The target was a ThiS family protein from Bacillota.

Target sequence: MAKVTVKLFGVMRLDSKISGAQIEIERISDIFNVLNENIKSEAPQEKLLSFNDAVVFVNGERCKKKSFKPSNGDEIWLMSPSSGG

Starting antibody Fv, with heavy (HC) and light (LC) chains each numbered sequentially: VH: DVQLQESGPSLVKPSQTLSLTCSVTGDSIDDDIWSWIRKFPGNRLEYMGYVLIDGESGYNPSLKSRISITRDTSKNQYYLDLNSVTTEDTATYYCANYALYYWGQGTLVTVSA VL: DIVLTQSPATLSVTPGNSVSLSCRASQSINHLLHWYQQKSHESPRLLIKYASERMSGIPSRFSGSGSGTDFTLSINSVETEDFGMYFCQQPKGFLRTFGGGTKLEIK

A model of the two together, with the target as the first chain:
Amino acid sequence: MAKVTVKLFGVMRLDSKISGAQIEIERISDIFNVLNENIKSEAPQEKLLSFNDAVVFVNGERCKKKSFKPSNGDEIWLMSPSSGG
Amino acid sequence: DVQLQESGPSLVKPSQTLSLTCSVTGDSIDDDIWSWIRKFPGNRLEYMGYVLIDGESGYNPSLKSRISITRDTSKNQYYLDLNSVTTEDTATYYCANYALYYWGQGTLVTVSA
Amino acid sequence: DIVLTQSPATLSVTPGNSVSLSCRASQSINHLLHWYQQKSHESPRLLIKYASERMSGIPSRFSGSGSGTDFTLSINSVETEDFGMYFCQQPKGFLRTFGGGTKLEIK
Repeated sequence: MAKVTVKLFGVMRLDSKISGAQIEIERISDIFNVLNENIKSEAPQEKLLSFNDAVVFVNGERCKKKSFKPSNGDEIWLMSPSSGG
Repeated sequence: DVQLQESGPSLVKPSQTLSLTCSVTGDSIDDDIWSWIRKFPGNRLEYMGYVLIDGESGYNPSLKSRISITRDTSKNQYYLDLNSVTTEDTATYYCANYALYYWGQGTLVTVSA
Repeated sequence: DIVLTQSPATLSVTPGNSVSLSCRASQSINHLLHWYQQKSHESPRLLIKYASERMSGIPSRFSGSGSGTDFTLSINSVETEDFGMYFCQQPKGFLRTFGGGTKLEIK
């Protein structure tokens, strides 16, 4: 388990109503479980988050594996894909 | 197998705009954040700024009024514009991804009358 | 604003000897420090990420240690190919920052 800071940007931030959180997780996919429980509780009308719909960065490094295990103090960014054009 | 290549003029006159292009192959610029860095004579590195995957940019405060970083996803390129240059802007300019794992080979830009 | 201070500015060494390069951060950055090598006429190359994680293809004579504010790059048995500039870099926050560098040169 690692204590991480998660930040959401752009459409991910707007749709979730979450700008950031400090959470404890084992792997990147756990972020979506934790944040989605918060969305269900605090903003049930909003869409849930999916790893497949996000562009994920760990300390500025593009992360393409939802099974990646972060370290304590890592900063994780969730961004929306570019919509083209 | 990601490759970056800087291109642009090697000589720019004071007060003009320095404009450089970074061409990226082996990856889509839509999938990462991209950076410009420069190395001064005397080997000091300066991180200049970045462009996010949504096209928003962030800049070193020391350059904020003079710098613009933009991209063109259809060409898989991103750009540096540095306005109102002086001889103190003489440096080797590098493009790189945001994590600074992949670097271009660098291009020397001399600002001289 | 996070300032990275590298010391010494220049380090002269005879090949075969070992050296340590220092990087100090103005505030704690946990393990978030990278080490780069730049040889003449080359682009910077990432040696060590996250204070101690050696990149694939980097010789085992390179190692990194430290956390918080004090970090060290160690080179055991320096080889002639190791001479050049070494930079520390922090990836915390939006803007990356570099140390002033250490020049490793032949004694």

All structures and binding outcomes described here were computed, and none was measured.

The first candidate carried LC Y50L, and predicted affinity fell sharply against the starting design, which remained the reference. In CDR-L2, LC Tyr50 had hydrogen-bonded to target Asn59 and packed against it. Leucine, which has neither the ring nor a polar group, only grazed that residue, a likely reason for the loss.

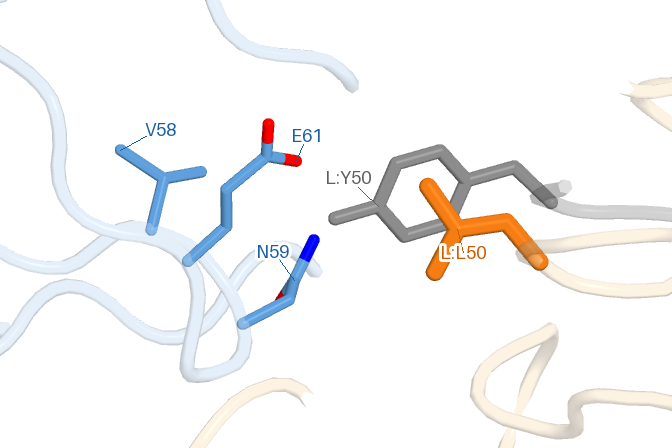
LC Y50L beside target Val58, Asn59 and Glu61, with the old side chain in gray, the new one in orange and target residues in blue. Only one of the repeated predictions is pictured each time, with dashes for its possible hydrogen bonds; the text follows the consensus of the predictions, so the two can differ.

The CDR-H2 swap HC I53L left predicted affinity about the same and was not kept. Leucine retained the isoleucine's contacts with target Val55 and Met79, reached Phe57 and made a backbone hydrogen bond to Ser82, while HC Asp30 lost its packing on that serine. This hydrophobic patch appeared to accept either isomer.

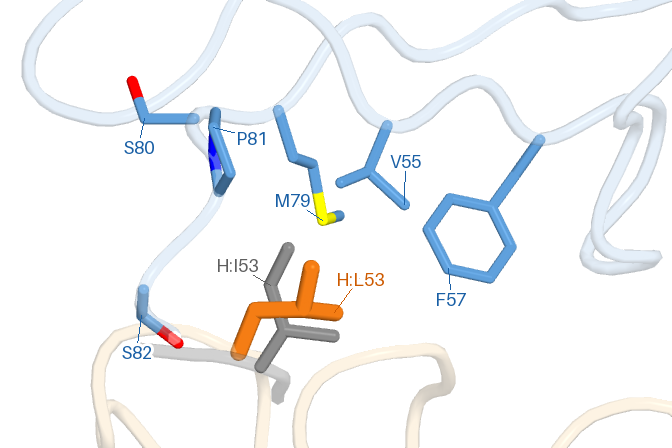
HC I53L among target Val55, Phe57, Met79 and Ser82.

With HC Y98H in CDR-H3, predicted affinity rose, and the candidate became the reference. Histidine lay against target Gly60 and Trp77, just as tyrosine had. The smaller ring may have fitted more comfortably, but the contacts did not explain the gain.

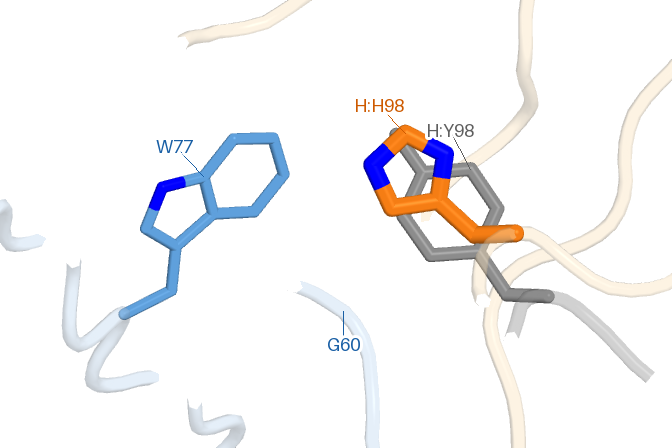
HC Y98H next to target Gly60 and Trp77.

Together, HC D32H, I53V and Y101N were predicted to destabilize the complex and were dropped. HC Tyr101 had both packed against and hydrogen-bonded to target Glu61, which the shorter asparagine scarcely reached. HC residue 32 stayed marginal to the interface, and HC Val53 traded target Val55 for Phe57 while keeping Met79. A new salt bridge from HC Asp31 to target Arg62 evidently did not compensate, and no single swap could be blamed.

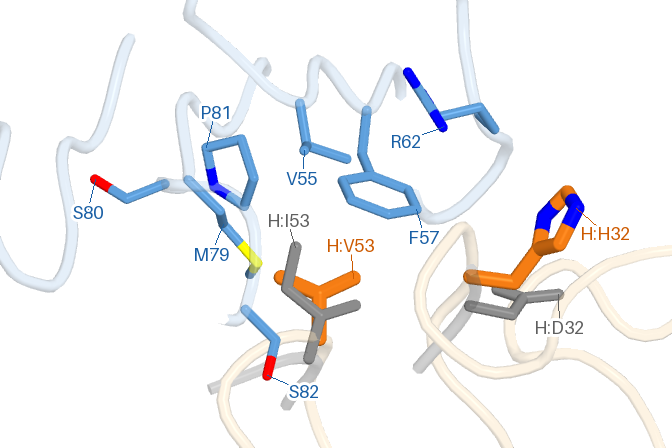
HC I53V and D32H near target Val55, Phe57, Arg62 and Met79.

The next candidate combined HC I33A, HC L52N and LC Y50F, and its predicted affinity decreased steeply. It could not be placed reliably on the target, so its contacts were unknown. In the reference, HC Ile33 packed against target Phe57, Trp77 and Met79, HC Leu52 touched that same methionine, and LC Tyr50 hydrogen-bonded to target Asn59. Removing hydrophobic surface and a hydroxyl at once plausibly cost too much.

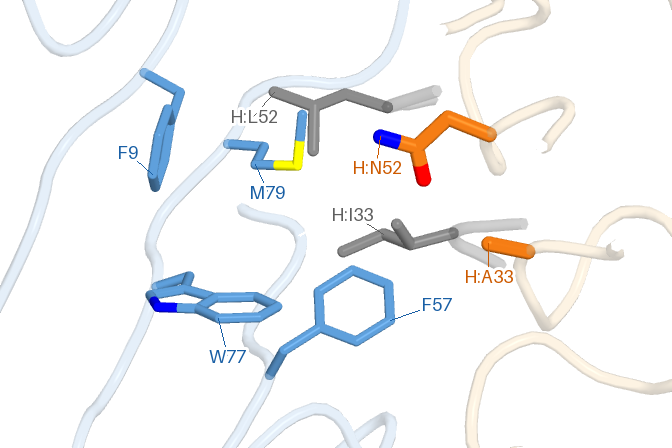
HC I33A and L52N with target Phe9, Phe57, Trp77 and Met79.

HC D30P, in CDR-H1, made little difference to predicted affinity, and the reference stood. The aspartate had rested against target Ser82, whereas proline only brushed Arg62. Neighboring HC Asp31 gained packing on target Val55 and Pro81 and a hydrogen bond to the Ser82 backbone, which may have balanced the loss.

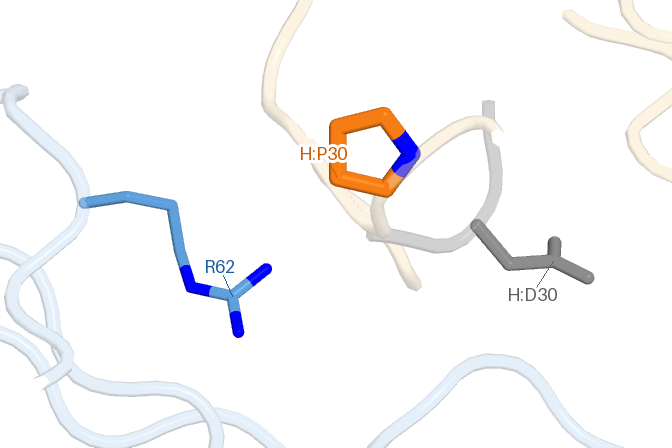
HC D30P near target Arg62, with the old binder laid onto the new pose.

A candidate bearing HC I33L, LC F94Y and LC R96K also showed no clear change in predicted affinity and was set aside. HC Leu33 preserved the packing against target Phe57, Trp77 and Met79. In CDR-L3, LC Tyr94 made only glancing contacts where phenylalanine had packed against target Phe9 and Trp77, and LC Lys96 lost the arginine's hydrogen bond to the target Asn59 backbone. Those interactions were either modest or offset elsewhere, perhaps by new contact between HC Ile53 and target Ser82.

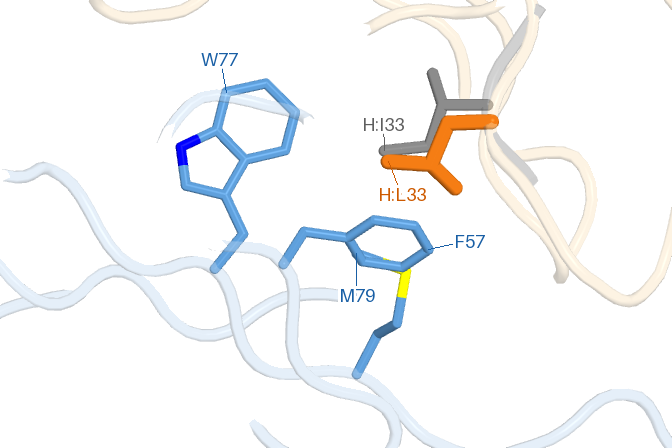
HC I33L against target Phe57, Trp77 and Met79.

Combining HC D30R, HC H98Q and LC Y50F was predicted to destabilize the complex severely. HC Arg30 replaced packing on target Ser82 with a backbone hydrogen bond, and HC Gln98 still lay against target Gly60 and Trp77. LC Phe50, lacking the tyrosine hydroxyl, lost the hydrogen bond and most of the contact with target Asn59. This resembled LC Y50L and made the hydroxyl a likely factor, although the swap was not isolated.

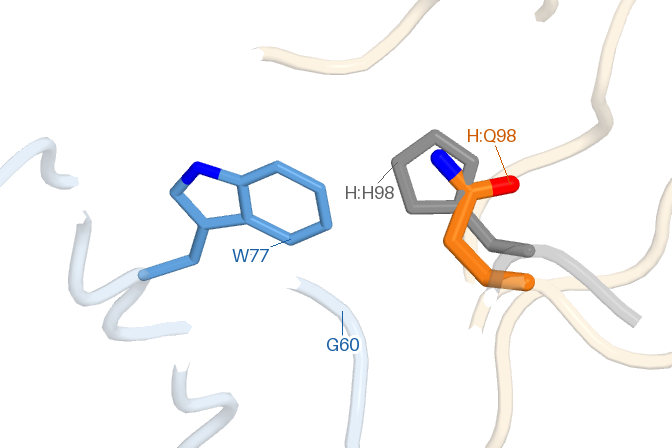
HC H98Q beside target Gly60 and Trp77.

When HC I33F was made alone, predicted affinity fell far below that of the reference. No dependable binding pose emerged. Isoleucine had fitted against target Phe57, Trp77 and Met79, and leucine had been tolerated there in a combination, so the rigid phenyl ring was probably too bulky. Hydrophobicity alone did not seem to suffice at this position.

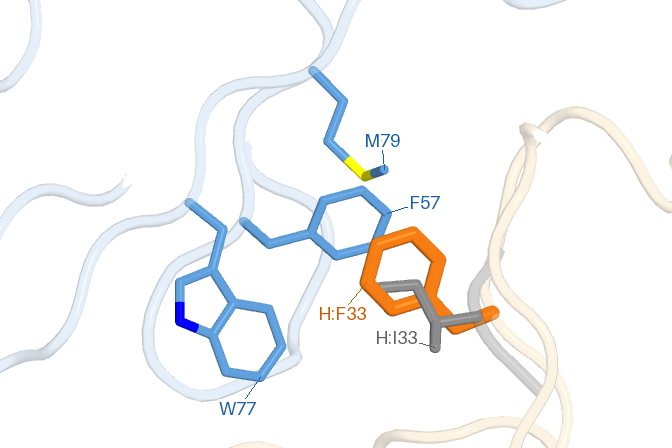
HC I33F with target Phe57, Trp77 and Met79.

For HC D30T, L52F and H98G together, predicted affinity held roughly level, and the reference was retained. HC Thr30 kept the contact with target Ser82. HC Phe52 reached beyond target Met79 to Phe9 and Trp77, while HC Gly98, with no side chain, lost target Trp77 and hardly met Gly60. Aromatic packing gained at one position may have paid for that lost at the other.

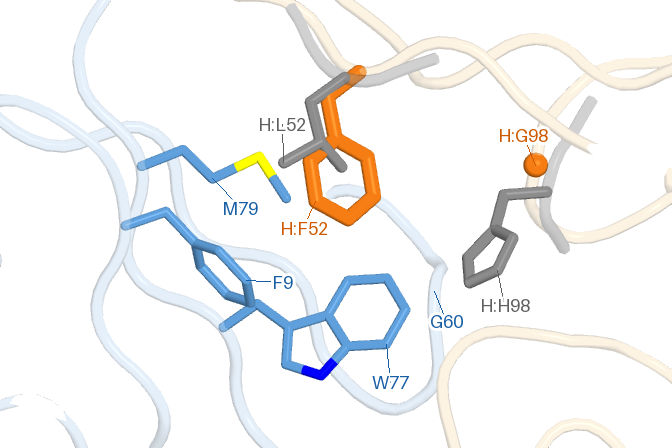
HC L52F and H98G around target Phe9, Gly60, Trp77 and Met79.

The CDR-L1 swap LC N30Y was predicted to stabilize the complex and joined HC Y98H in the reference. Asparagine had only skimmed the target loop at Asn72 and Gly73. Tyrosine packed against both residues, and LC Leu32 also settled against target Gly73. Glycine leaves its backbone exposed, which probably offered a good surface for a flat ring.

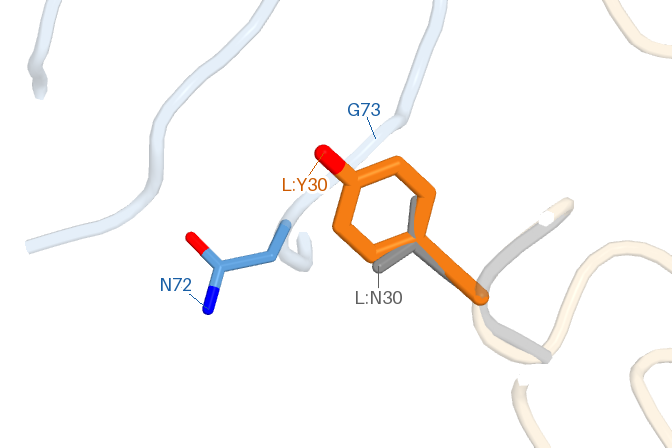
LC N30Y at target Asn72 and Gly73.

Changing that position again, with LC Y30K, caused a large decrease in predicted affinity, so the tyrosine stayed. The flexible, charged lysine lost target Asn72 and made only slight contact with Gly73. HC Tyr50 and HC Leu52 also lost packing on target Trp77, and the latter on Phe9, although LC His31 gained a hydrogen bond to target Asp74. The ring may therefore have helped to seat both chains.

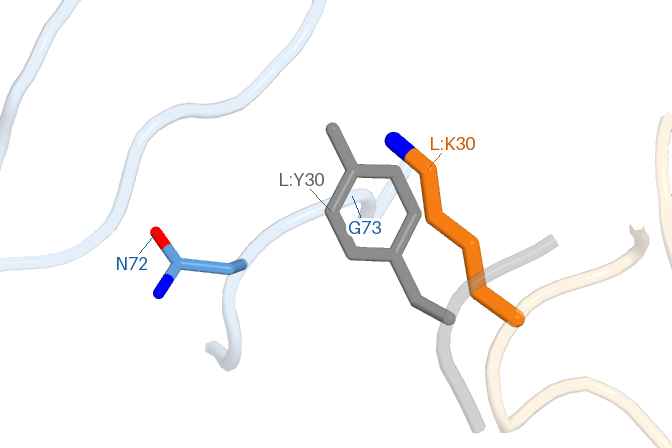
LC Y30K at target Asn72 and Gly73.

LC Y50D lowered predicted affinity and was discarded. Aspartate made no lasting contact with the target, where tyrosine had hydrogen-bonded to Asn59 and packed against it. LC Leu32 shifted from target Gly73 to Asn59, and HC Tyr50 and HC Leu52 lost their packing on target Trp77. A polar group apparently could not substitute without the reach of the ring.

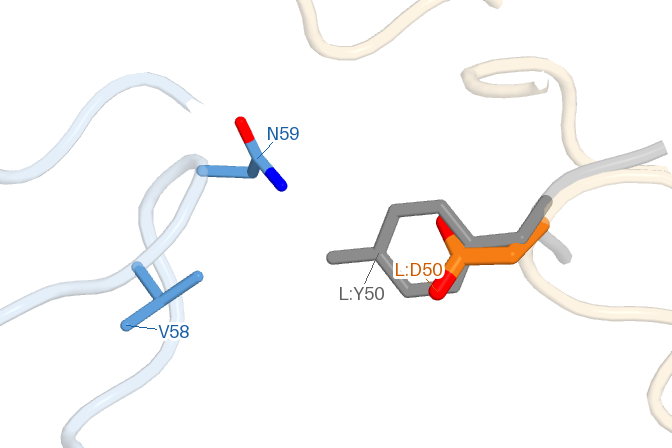
LC Y50D beside target Val58 and Asn59.

With HC D30T, HC I53V and LC F94E, predicted affinity increased, and all three swaps entered the reference. HC Thr30 still packed against target Ser82, though without the hydrogen bond that aspartate made in the preceding reference. HC Val53 exchanged target Pro81 for Phe57 while keeping Val55 and Met79. LC Glu94 packed against target Trp77, which phenylalanine had by then touched only lightly. Hydrogen bonds also appeared from HC Glu56 to the target Gly10 backbone and from HC Arg71 to target Ser82. The gain may have come from several small adjustments and could not be assigned to one swap.

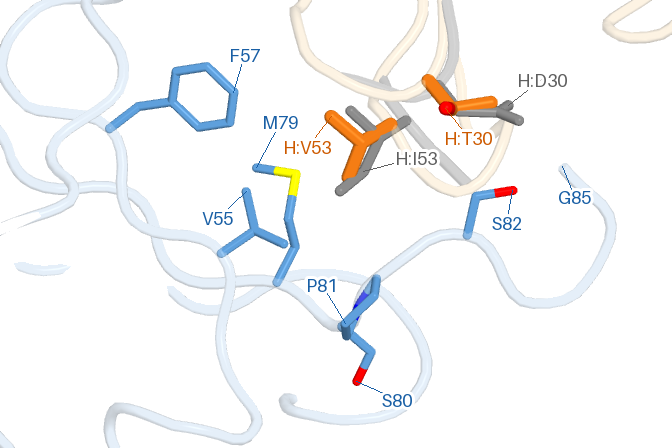
HC I53V and D30T near target Val55, Phe57, Met79, Pro81 and Ser82.

HC Y101I was predicted neither to stabilize nor to destabilize the complex appreciably, and was not carried forward. Isoleucine lost the hydrogen bond to target Glu61 but kept the packing, and HC Ala99 regained contact with the same glutamate. Alongside the earlier candidate with asparagine here, this suggested that bulk mattered more than the hydroxyl.

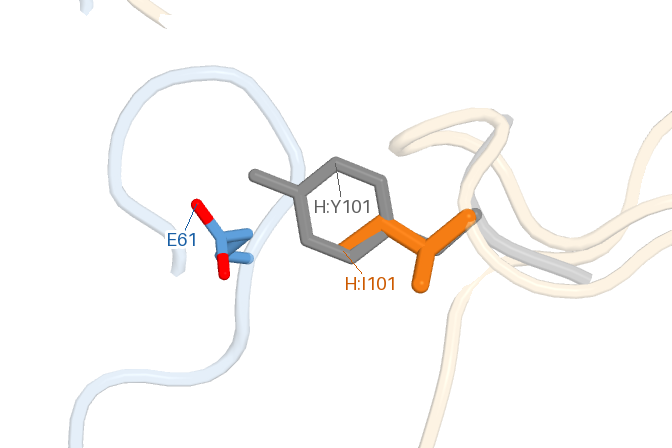
HC Y101I against target Glu61.

After LC H31R, predicted affinity was essentially unchanged, as was the reference. Histidine had no persistent target contact, while the longer arginine reached target Ser71 with a hydrogen bond. Such a bond at the edge of an interface competes with water, which may be why it added little.

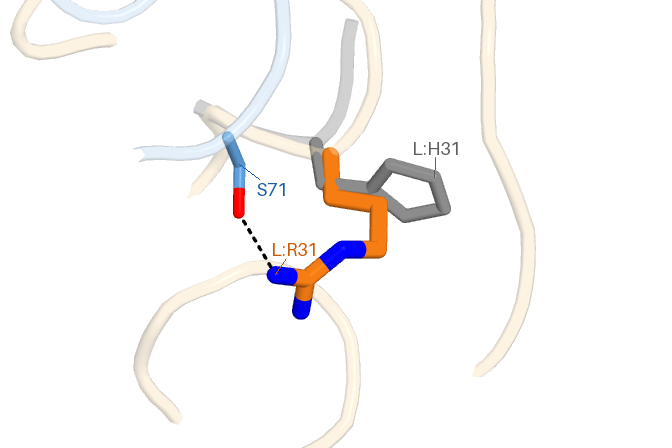
LC H31R near target Ser71.

The CDR-H1 swap HC D32L decreased predicted affinity and was not adopted. Aspartate had lightly touched target Phe57 and Gly60, and leucine merely grazed Phe57, while LC Pro91 lost its packing on target Asn59. These small changes did not readily explain the result. The aspartate may have supported the shape of the binding loops, which would also fit the decline of the candidate containing HC D32H.

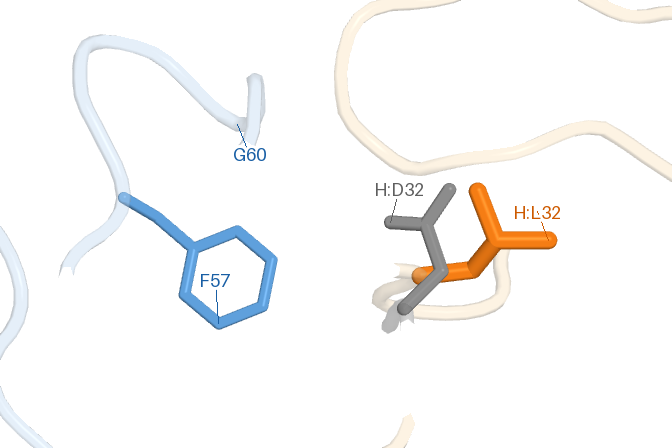
HC D32L beside target Phe57 and Gly60.

The best design overall carried HC D30T, I53V and Y98H with LC N30Y and F94E. Its predicted affinity was far higher than that of the starting design, and its interface was modelled with confidence.

Final sequence: VH: DVQLQESGPSLVKPSQTLSLTCSVTGDSITDDIWSWIRKFPGNRLEYMGYVLVDGESGYNPSLKSRISITRDTSKNQYYLDLNSVTTEDTATYYCANHALYYWGQGTLVTVSA VL: DIVLTQSPATLSVTPGNSVSLSCRASQSIYHLLHWYQQKSHESPRLLIKYASERMSGIPSRFSGSGSGTDFTLSINSVETEDFGMYFCQQPKGELRTFGGGTKLEIK

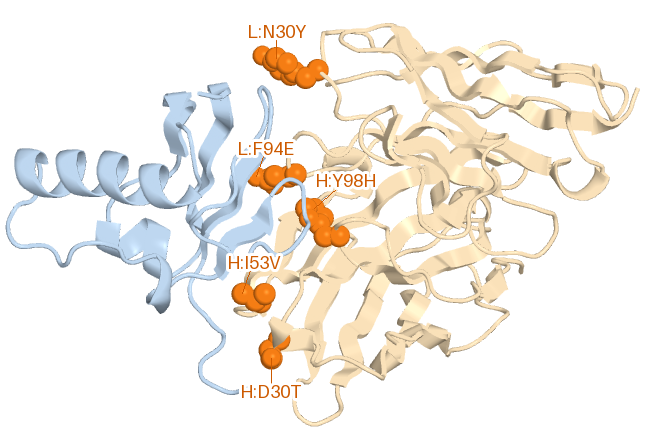
The whole final complex, with the target in pale blue, the binder in pale orange and side chains that differ from the start as orange spheres.

Overall, the predictions favored a binder that covered the target's hydrophobic strand surface, formed by Phe9, Val55, Phe57, Trp77 and Met79, with well-fitted nonpolar side chains. That meant isoleucine or leucine at HC 33, leucine or possibly phenylalanine at HC 52, and a branched aliphatic residue at HC 53. Histidine was preferred to tyrosine at HC 98, beside target Trp77. On the target's loops, the predictions favored tyrosine at LC 50, to hydrogen-bond to Asn59, and at LC 30, to lie against Asn72 and Gly73.

HC 101 accepted tyrosine or isoleucine, both large enough to pack against target Glu61. HC 30, LC 31 and LC 94 appeared more permissive, and threonine at HC 30, valine at HC 53 and glutamate at LC 94 showed a benefit only as a set. The predictions argued against a bulky ring at HC 33, stripping hydrophobic surface from HC 33 and HC 52, lysine at LC 30, and every tested replacement of LC Tyr50 or HC Asp32, even though that aspartate hardly contacted the target.